The target is an sce7725 family protein from Burkholderia pseudomallei, possibly a single domain of it. Its site spans a helical face running from Asp73 to Lys87, a neighboring loop, and a second helix that includes Gln106 and Ala109. All structures and outcomes here are computed predictions, plausible but untested by measurement.

Target sequence: MYYPYLYARRGEVLAFRDVVNQLKADGTVIPVLEPVSSNISSLRLALDAAKKAAQPAYVVINPFLGKFKDVDDATKAWMIDAVSIVKSNPFVRPTFIAGQNETLPQLRAFVKAWGGREAGVTCPLR

The binder is a 114-residue nanobody, numbered sequentially rather than by an antibody scheme. Every mutation is in the binder, and each variant is built on the current lead and compared with it.

Starting sequence: QVQLVESGGGLVQVGGSLRLSCVVSGSDFENSFIGWYRQAPGKRREMVADIFNEGFPNYAGSVKGRFTISRDNAKKTSYLQMNNVKPEDTGVYYCRLFDNSAYWGQGTQVTVSS

Predicted starting complex, target first:
């Protein structure tokens, strides 16, 4: 079972969309996407393509929910839309990344918000 | 119609504590930012704290470690716990909901006396 980790920049998100139908449906490869872009349209297209192909994907949510200083309304709107896309796509597995800066209250909030569906916890060493 | 009602403002001594509440109606509260802003006399309104999920608060540097924002989605309510208050915390405190549209409460006065 392989979990390729991608930062969801526009180029990587579009590349995922273009190859999603080539991934095996047996779950041998399940990508992990970390949203890092302010451009919601690329994320929406990639996850729509995964949904159409019945391709599971883990989408990391805590970095973009918890790292912003002085978040303006445009960034807030992006975050609201990204969470909505994750919630609305049954092939998306919301994922908590446990790094050096993540806290037990953040993990508890994640479990409270997402624990009723297939979800991920990961600890990448990068 | 979205309505925000603040309560809990008042007079508090330096070093004391005060808890503000904001009750929201007419909104799907869960997928939104709820926050607290303040305006001191002669100053622009500034962000104090906001929170998108119970585990993801953000704070202005001037209040970090002293104030705690929380939310209760079942009650559609946000709380601002203000500890170790200072004279510079004096101002009108506004509750703000952002769900792609911005909604404001009417404000509650907090006055820190020496």
């Amino acid at each position: 079972m392989y979990y390729p980790y991608l930062y969801a920049r526009r180029g990587e998100v579009l590349a995922f969309r273009d190859v999603v139908n080539q991934l095996k449906a047996d779950g041998t490869v399940i990508p992990v996407l970390e949203p890092v872009s302010s451009n919601i349209s690329s994320l929406r297209l990639a996850l729509d393509a995964a949904k159409k192909a019945a391709q599971p994907a883990y989408v990391v949510i805590n970095p973009f929910l918890g790292k912003f200083k002085d978040v303006d309304d445009a960034t807030k709107a992006w975050m609201i839309d990204a969470v909505s896309i994750v919630k609305s796509n049954p092939f998306v597995r919301p994922t908590f990344i446990a790094g050096q800066n993540e806290t037990l209250p953040q993990l508890r909030a994640f479990v409270k918000a997402w624990g009723g569906r297939e979800a991920g916890v990961t600890c990448p060493l990068r | 119609q979205v309505q925000l009602v603040e309560s809990g403002g008042g007079l508090v001594q330096v070093g004391g504590s005060l808890r503000l509440s904001c009750v929201v109606s007419g909104s799907d509260f869960e997928n939104s930012f709820i926050g607290w802003y303040r305006q001191a006399p002669g100053k622009r309104r500034e962000m104090v704290a906001d929170i998108f999920n119970e585990g993801f608060p953000n704070y202005a540097g001037s209040v970090k470690g002293r104030f705690t924002i929380s939310r209760d989605n079942a009650k559609k309510t946000s709380y601002l716990q203000m500890n170790n208050v200072k004279p510079e915390d004096t101002g009108v405190y506004y509750c703000r909901l952002f769900d792609n549209s911005a909604y404001w409460g009417q404000g509650t006065q907090v006055t820190v006396s020496s």

Combining p.Phe52Tyr, p.Glu54Trp and p.Arg96Gly likely makes a much looser binder. In the current lead, Phe52 rests against target Leu65, Ile80 and Val83, while Glu54 and Arg96 form salt bridges to target Lys112 and Asp73. The variant gives up both charge pairs and cannot be placed reliably, so the cause stays unresolved.

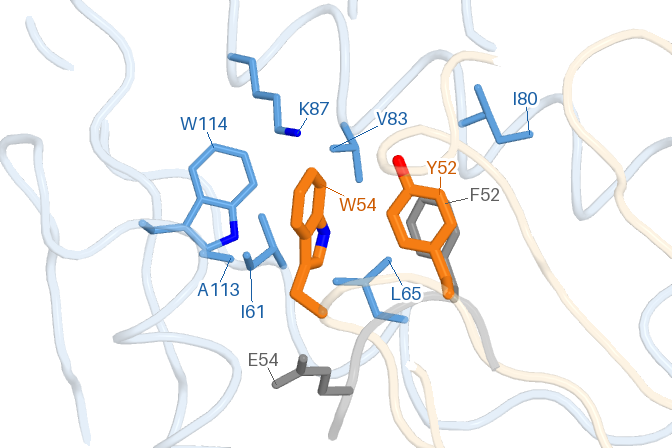
p.Glu54Trp and p.Phe52Tyr laid onto the earlier pose near target Leu65, Ile80 and Val83, with old side chains gray, new ones orange and target residues blue. Dashes in these pictures mark polar contacts in a single prediction; only those that persist from model to model count as bonds in the text.

The predicted outcome of p.Gly55Gln with p.Phe56Tyr is no real change in binding. Gln55 reaches target Ala109, which glycine only grazed. Tyr56 keeps target Asn62 but lets go of Leu65 and Gln106, and the binder's Glu54 loses its salt bridge. Gains and losses may cancel.

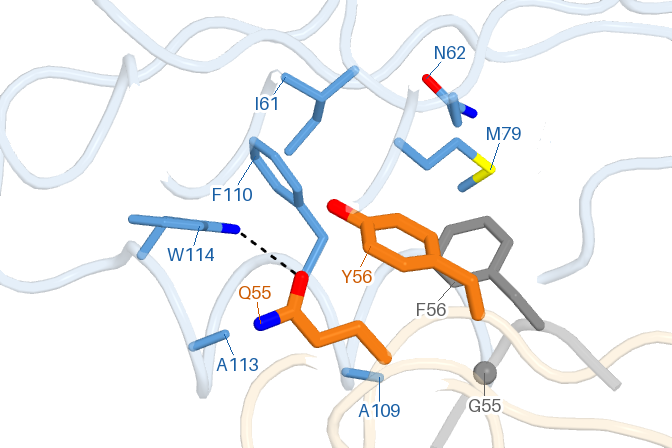
p.Phe56Tyr and p.Gly55Gln near target Asn62, Ala109 and Phe110.

Predicted binding under p.Asn31Lys, p.Phe33Lys and p.Phe56Leu is severely impaired, and no dependable pose emerges. Asn31 had hydrogen-bonded to the backbone of target Ile80, and Phe33 had covered target Lys76, Met79 and Ile80. Lysine plausibly suits that greasy, positively edged patch poorly.

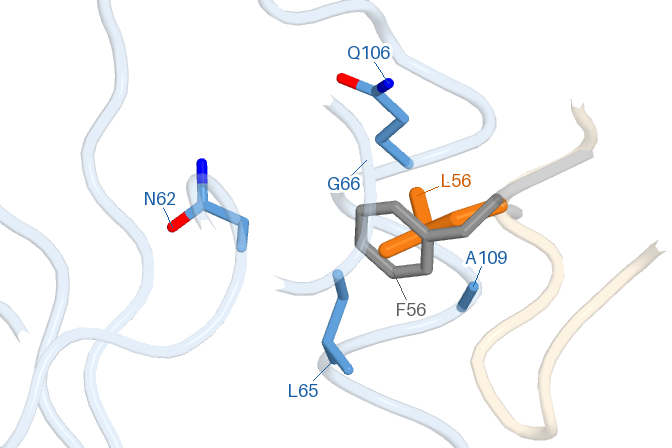
p.Phe56Leu laid onto the earlier pose near target Asn62, Leu65 and Gln106.

Next come p.Phe56Trp, p.Asn58Val and p.Phe98Asp, and the result is a predicted looser binder. Trp56 picks up target Phe110, and Val58 meets target Lys69. Phe98 had lain across target Asp73, Lys76, Ala77 and Ile80; aspartate pairs with Lys76 but sits near the like-charged Asp73. The new salt bridge may not repay the lost aromatic cover.

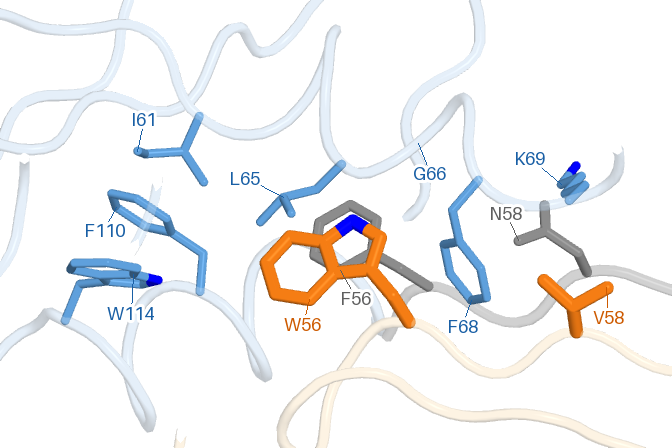
p.Phe56Trp and p.Asn58Val near target Leu65, Lys69 and Phe110.

Together, p.Phe98Lys and p.Asn100Trp likely loosen binding. Lys98 retains target Asp73 and Lys76 but uncovers Ala77 and Ile80. Trp100 gives up asparagine's contact with target Ala77 and only skims Asp81, so its bulk seems to replace little of the lost packing.

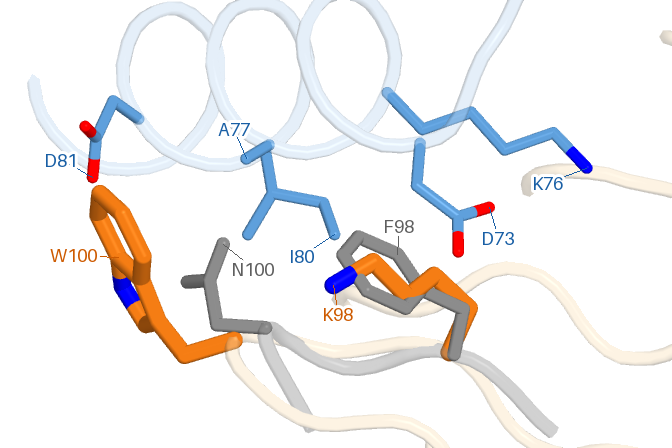
p.Phe98Lys and p.Asn100Trp near target Asp73, Lys76, Ala77 and Ile80.

The outcome of p.Asn53Phe with p.Asn100Asp is essentially unchanged predicted binding. Phe53 turns a marginal contact into packing against target Leu65, Ala109, Phe110, Ala113 and Trp114. However, Asp100 leaves target Ala77 and the binder's Asn31 loses its hydrogen bond, perhaps offsetting the gain.

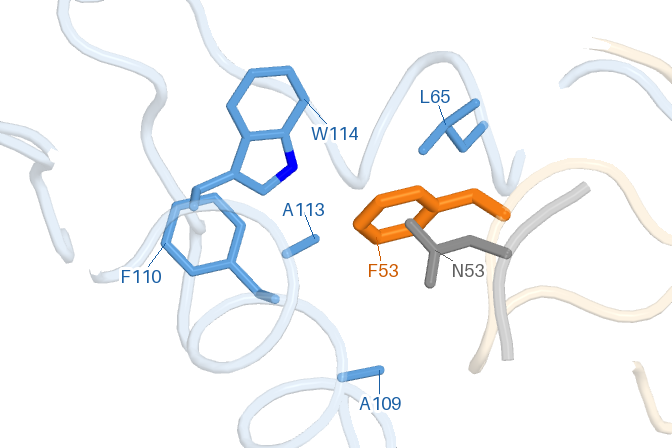
p.Asn53Phe near target Leu65, Ala109, Phe110, Ala113 and Trp114.

Binding under p.Phe33Gln and p.Phe52Tyr is predicted to be greatly weakened, with no trustworthy placement. Both phenylalanines had pressed on target Ile80 and its nonpolar neighbors. Adding an amide and a hydroxyl there may bury polar groups without partners.

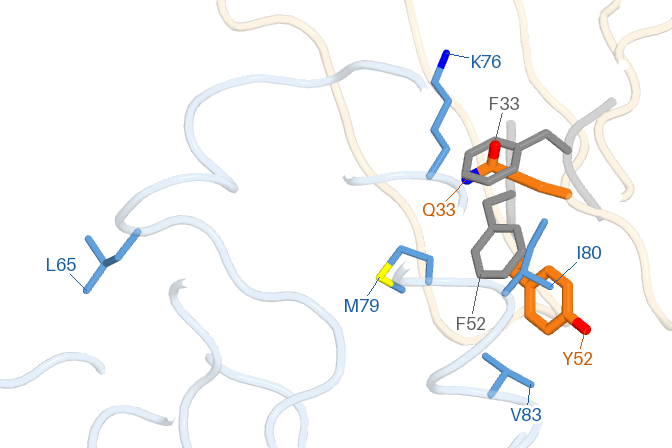
p.Phe52Tyr and p.Phe33Gln near target Met79, Ile80 and Val83.

With p.Phe52Arg, p.Asn58Leu and p.Arg96His, the binder is expected to be far looser and finds no convincing pose. Asn58 had hardly engaged the target. Likelier causes are a charge where Phe52 met nonpolar side chains, or a shorter, mostly neutral histidine where Arg96 paired with target Asp73.

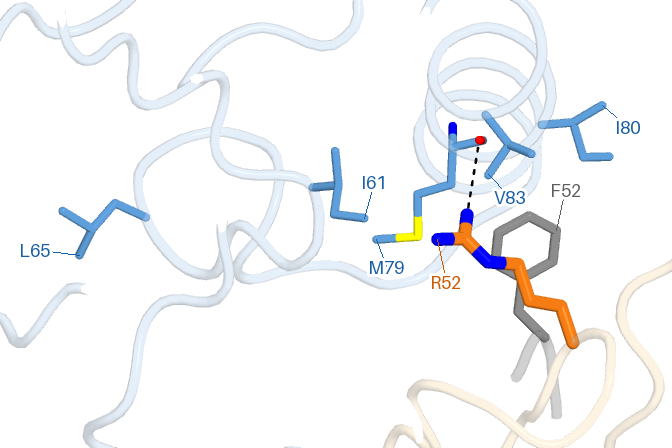
p.Phe52Arg near target Leu65, Ile80 and Val83.

The pair p.Asn31Asp and p.Asn53Asp likely leaves the binder neither tighter nor looser. Asp31 trades the hydrogen bond to the backbone of target Ile80 for a salt bridge with target Lys87, apparently an even exchange. Asp53 stays at the fringe, and the binder's Phe52 slips off target Ile80.

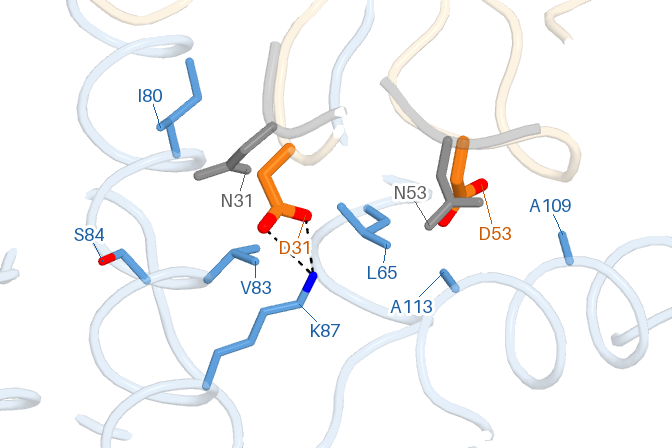
p.Asn31Asp and p.Asn53Asp near target Ile80, Lys87 and Ala109.

The computed outcome of p.Phe52Leu, p.Gly55Ala and p.Asp99Arg is little change in binding. The pose shifts, and Leu52 meets target Met79 in place of Leu65, Ile80 and Val83. Ala55 and Arg99 only brush the surface. The binder's Phe56 gains target Ile61 and Met79, which may compensate.

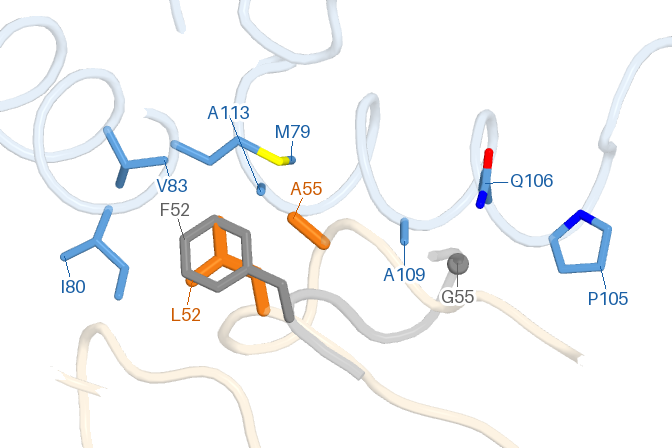
p.Phe52Leu and p.Gly55Ala near target Met79, Val83 and Ala109.

Modelled binding under p.Phe52Val and p.Asn100Trp is badly impaired, leaving no reliable pose. Valine is nonpolar but may be too short to span the target's Leu65, Ile80 and Val83. Trp100 also appeared in an earlier weakened variant, so it may share responsibility.

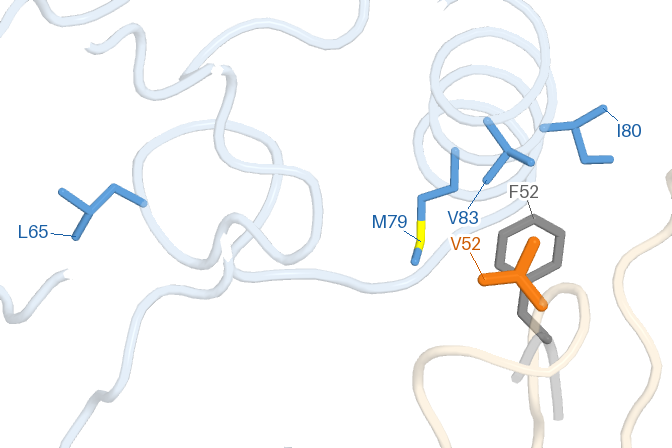
p.Phe52Val near target Leu65, Ile80 and Val83.

Here p.Phe56Leu is paired with p.Phe98Lys, and the resulting binder is predicted to be looser. Leu56 keeps only target Gln106 among its former partners. Lys98 merely grazes target Asp73 and Ile80, again suggesting that a flexible charged chain substitutes poorly for the ring.

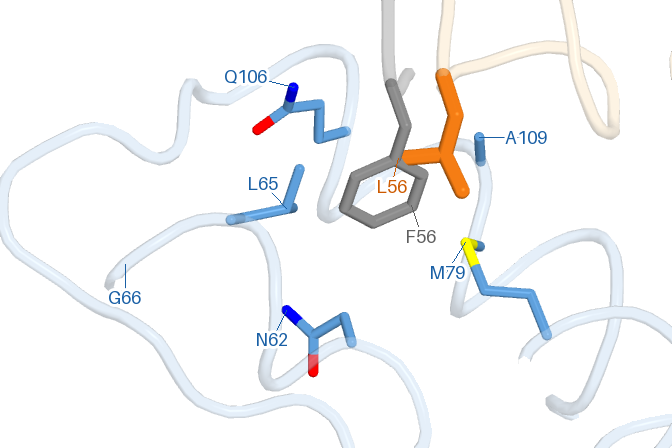
p.Phe56Leu near target Asn62, Leu65 and Gln106.

Combining p.Phe33Trp with p.Phe56Leu likely makes a tighter binder. Trp33 keeps target Lys76, Met79 and Ile80, reaches Val71, and hydrogen-bonds to the Lys76 backbone. Indole offers both a broader face and a donor that phenylalanine lacks. Leu56 touches target Pro105 and forms a main-chain hydrogen bond with target Leu65. Both mutations carry forward into the current lead.

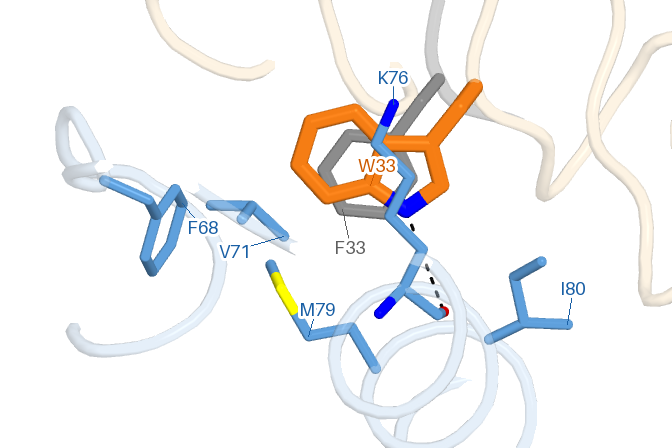
p.Phe33Trp near target Val71, Lys76, Met79 and Ile80.

The predicted outcome of p.Gly55Ala, p.Pro57Ile and p.Asp99His is a gain in binding. In a shifted pose, Ala55 packs against target Ala109 and Phe110, and its backbone hydrogen-bonds to target Gln106. Ile57 lies just within reach of that glutamine, and His99 settles on target Ile80, which aspartate scarcely met. Ala55 appeared earlier without a gain, so context probably matters. All three are kept.

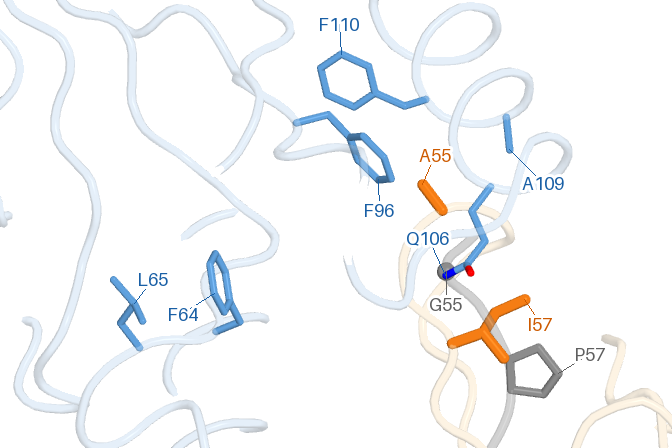
p.Gly55Ala and p.Pro57Ile near target Gln106, Ala109 and Phe110.

Binding under p.Asp50Tyr, p.Phe98Trp and p.His99Tyr is predicted to fall steeply. Trp98 preserves its packing and adds a hydrogen bond to target Asp73, while Tyr99 stays on target Ile80. But Tyr50 exchanges the salt bridge with target Lys76 for contact with Val71, and the binder's Arg96 loses its bridge too. Those charge pairs seem to matter more than added aromatic surface.

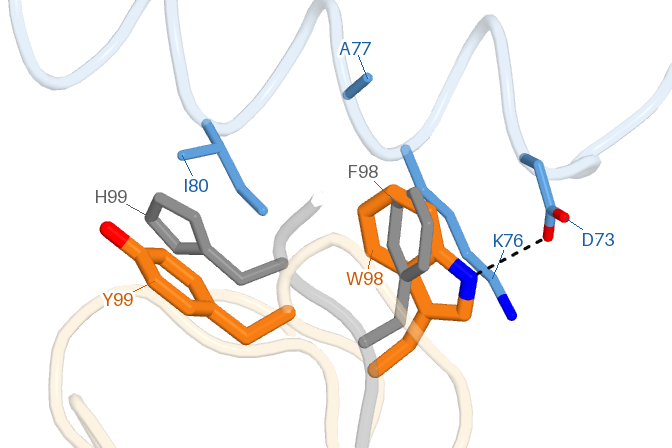
p.Phe98Trp and p.His99Tyr near target Asp73, Lys76, Ala77 and Ile80.

The next variant carries p.Trp33Phe and p.His99Arg, and is a looser binder in the model. Phe33 covers the same target residues but cannot hydrogen-bond to the Lys76 backbone. Arg99 still contacts target Ile80. The missing bond is a reasonable explanation, though the two changes are not separated.

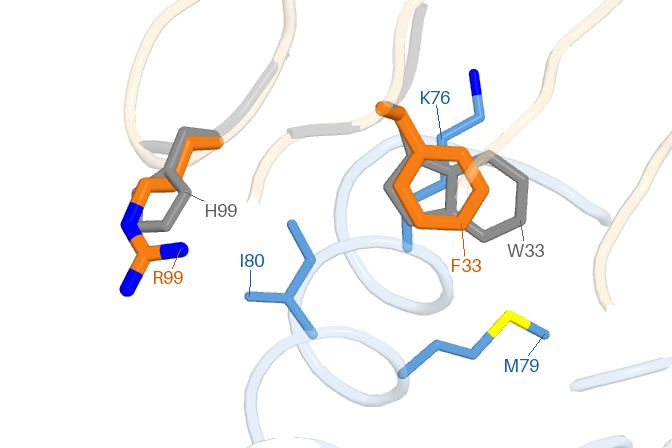
p.Trp33Phe and p.His99Arg near target Lys76, Met79 and Ile80.

Together, p.Phe52Leu and p.Leu56Phe likely weaken binding. Leu52 keeps target Ile80 and swaps Val83 for Met79, while Phe56 adds target Ile61 to Asn62. The contacts alone do not explain the decline.

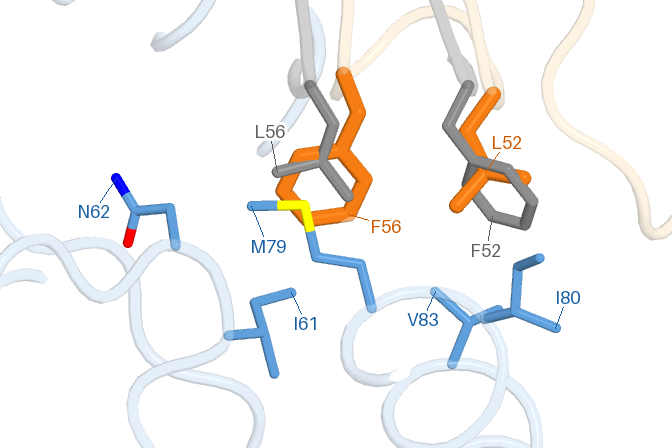
p.Leu56Phe and p.Phe52Leu near target Ile61, Asn62, Met79 and Val83.

The expected outcome of p.Leu56Ala with p.Arg96Gly is a large loss of binding, without a credible pose. Alanine shortens the side chain that met target Asn62, and glycine removes the partner of target Asp73. Every variant replacing Arg96 has lost its pose, which implicates that salt bridge without isolating it.

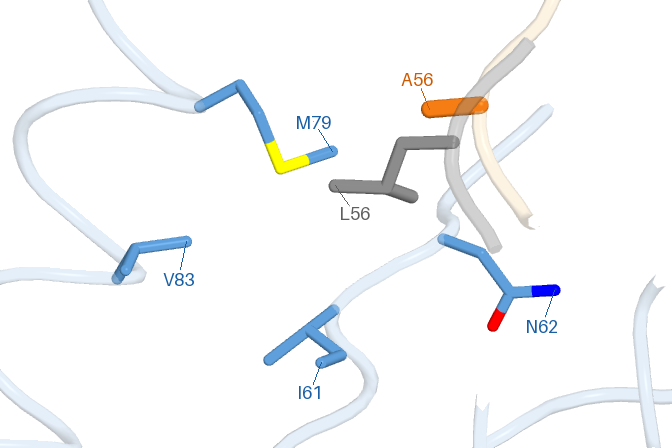
p.Leu56Ala near target Ile61, Asn62 and Met79.

Predicted binding under p.Glu54Leu and p.Ala55Tyr is improved. Leu54 lies against target Ala109, which glutamate only skirted. Tyr55 retains alanine's contacts, extends to target Ile61 and Phe96, and hydrogen-bonds to target Trp114. Its ring appears to fill a nonpolar recess while its hydroxyl finds a partner. Both mutations are retained.

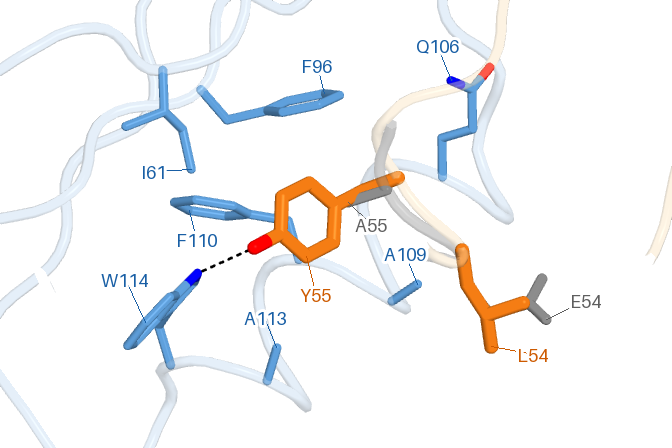
p.Ala55Tyr and p.Glu54Leu near target Ile61, Phe96, Ala109, Phe110 and Trp114.

This last variant is the best overall, with a confidently modelled interface and predicted binding far better than at the start. It carries p.Phe33Trp, p.Glu54Leu, p.Gly55Tyr, p.Phe56Leu, p.Pro57Ile and p.Asp99His.

Final sequence: QVQLVESGGGLVQVGGSLRLSCVVSGSDFENSWIGWYRQAPGKRREMVADIFNLYLINYAGSVKGRFTISRDNAKKTSYLQMNNVKPEDTGVYYCRLFHNSAYWGQGTQVTVSS

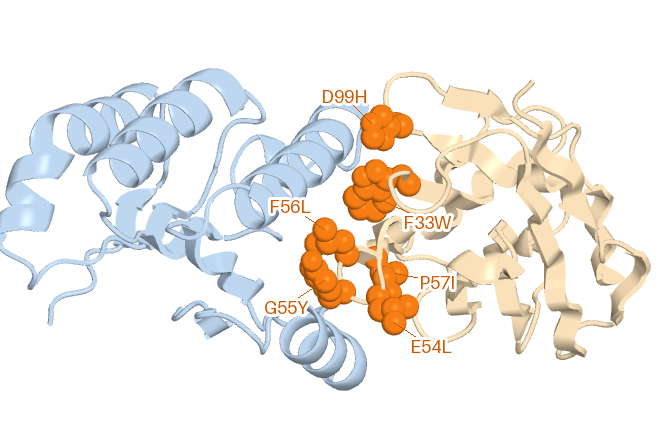
The final complex, with the target pale blue, the binder pale orange and side chains that differ from the start as orange spheres.

For this target, the predictions favor aromatic cover of the helix from Asp73 to Val83, supplied by the binder's Trp33, Phe52 and Phe98, with His99 beside them. They also favor keeping binder Asp50 and Arg96 paired with target Lys76 and Asp73; the framework's Tyr37 adds a hydrogen bond to that lysine. Toward the second helix, the preferred arrangement is tyrosine at binder position 55, reaching target Phe110 and Trp114, flanked by aliphatic side chains at 54, 56 and 57.

The predictions argue against lysine or glutamine at binder position 33, polar or short side chains at 52, charges at 98, and replacing Asp50 or Arg96. Since mutations always came in groups, these preferences are inferences from combinations.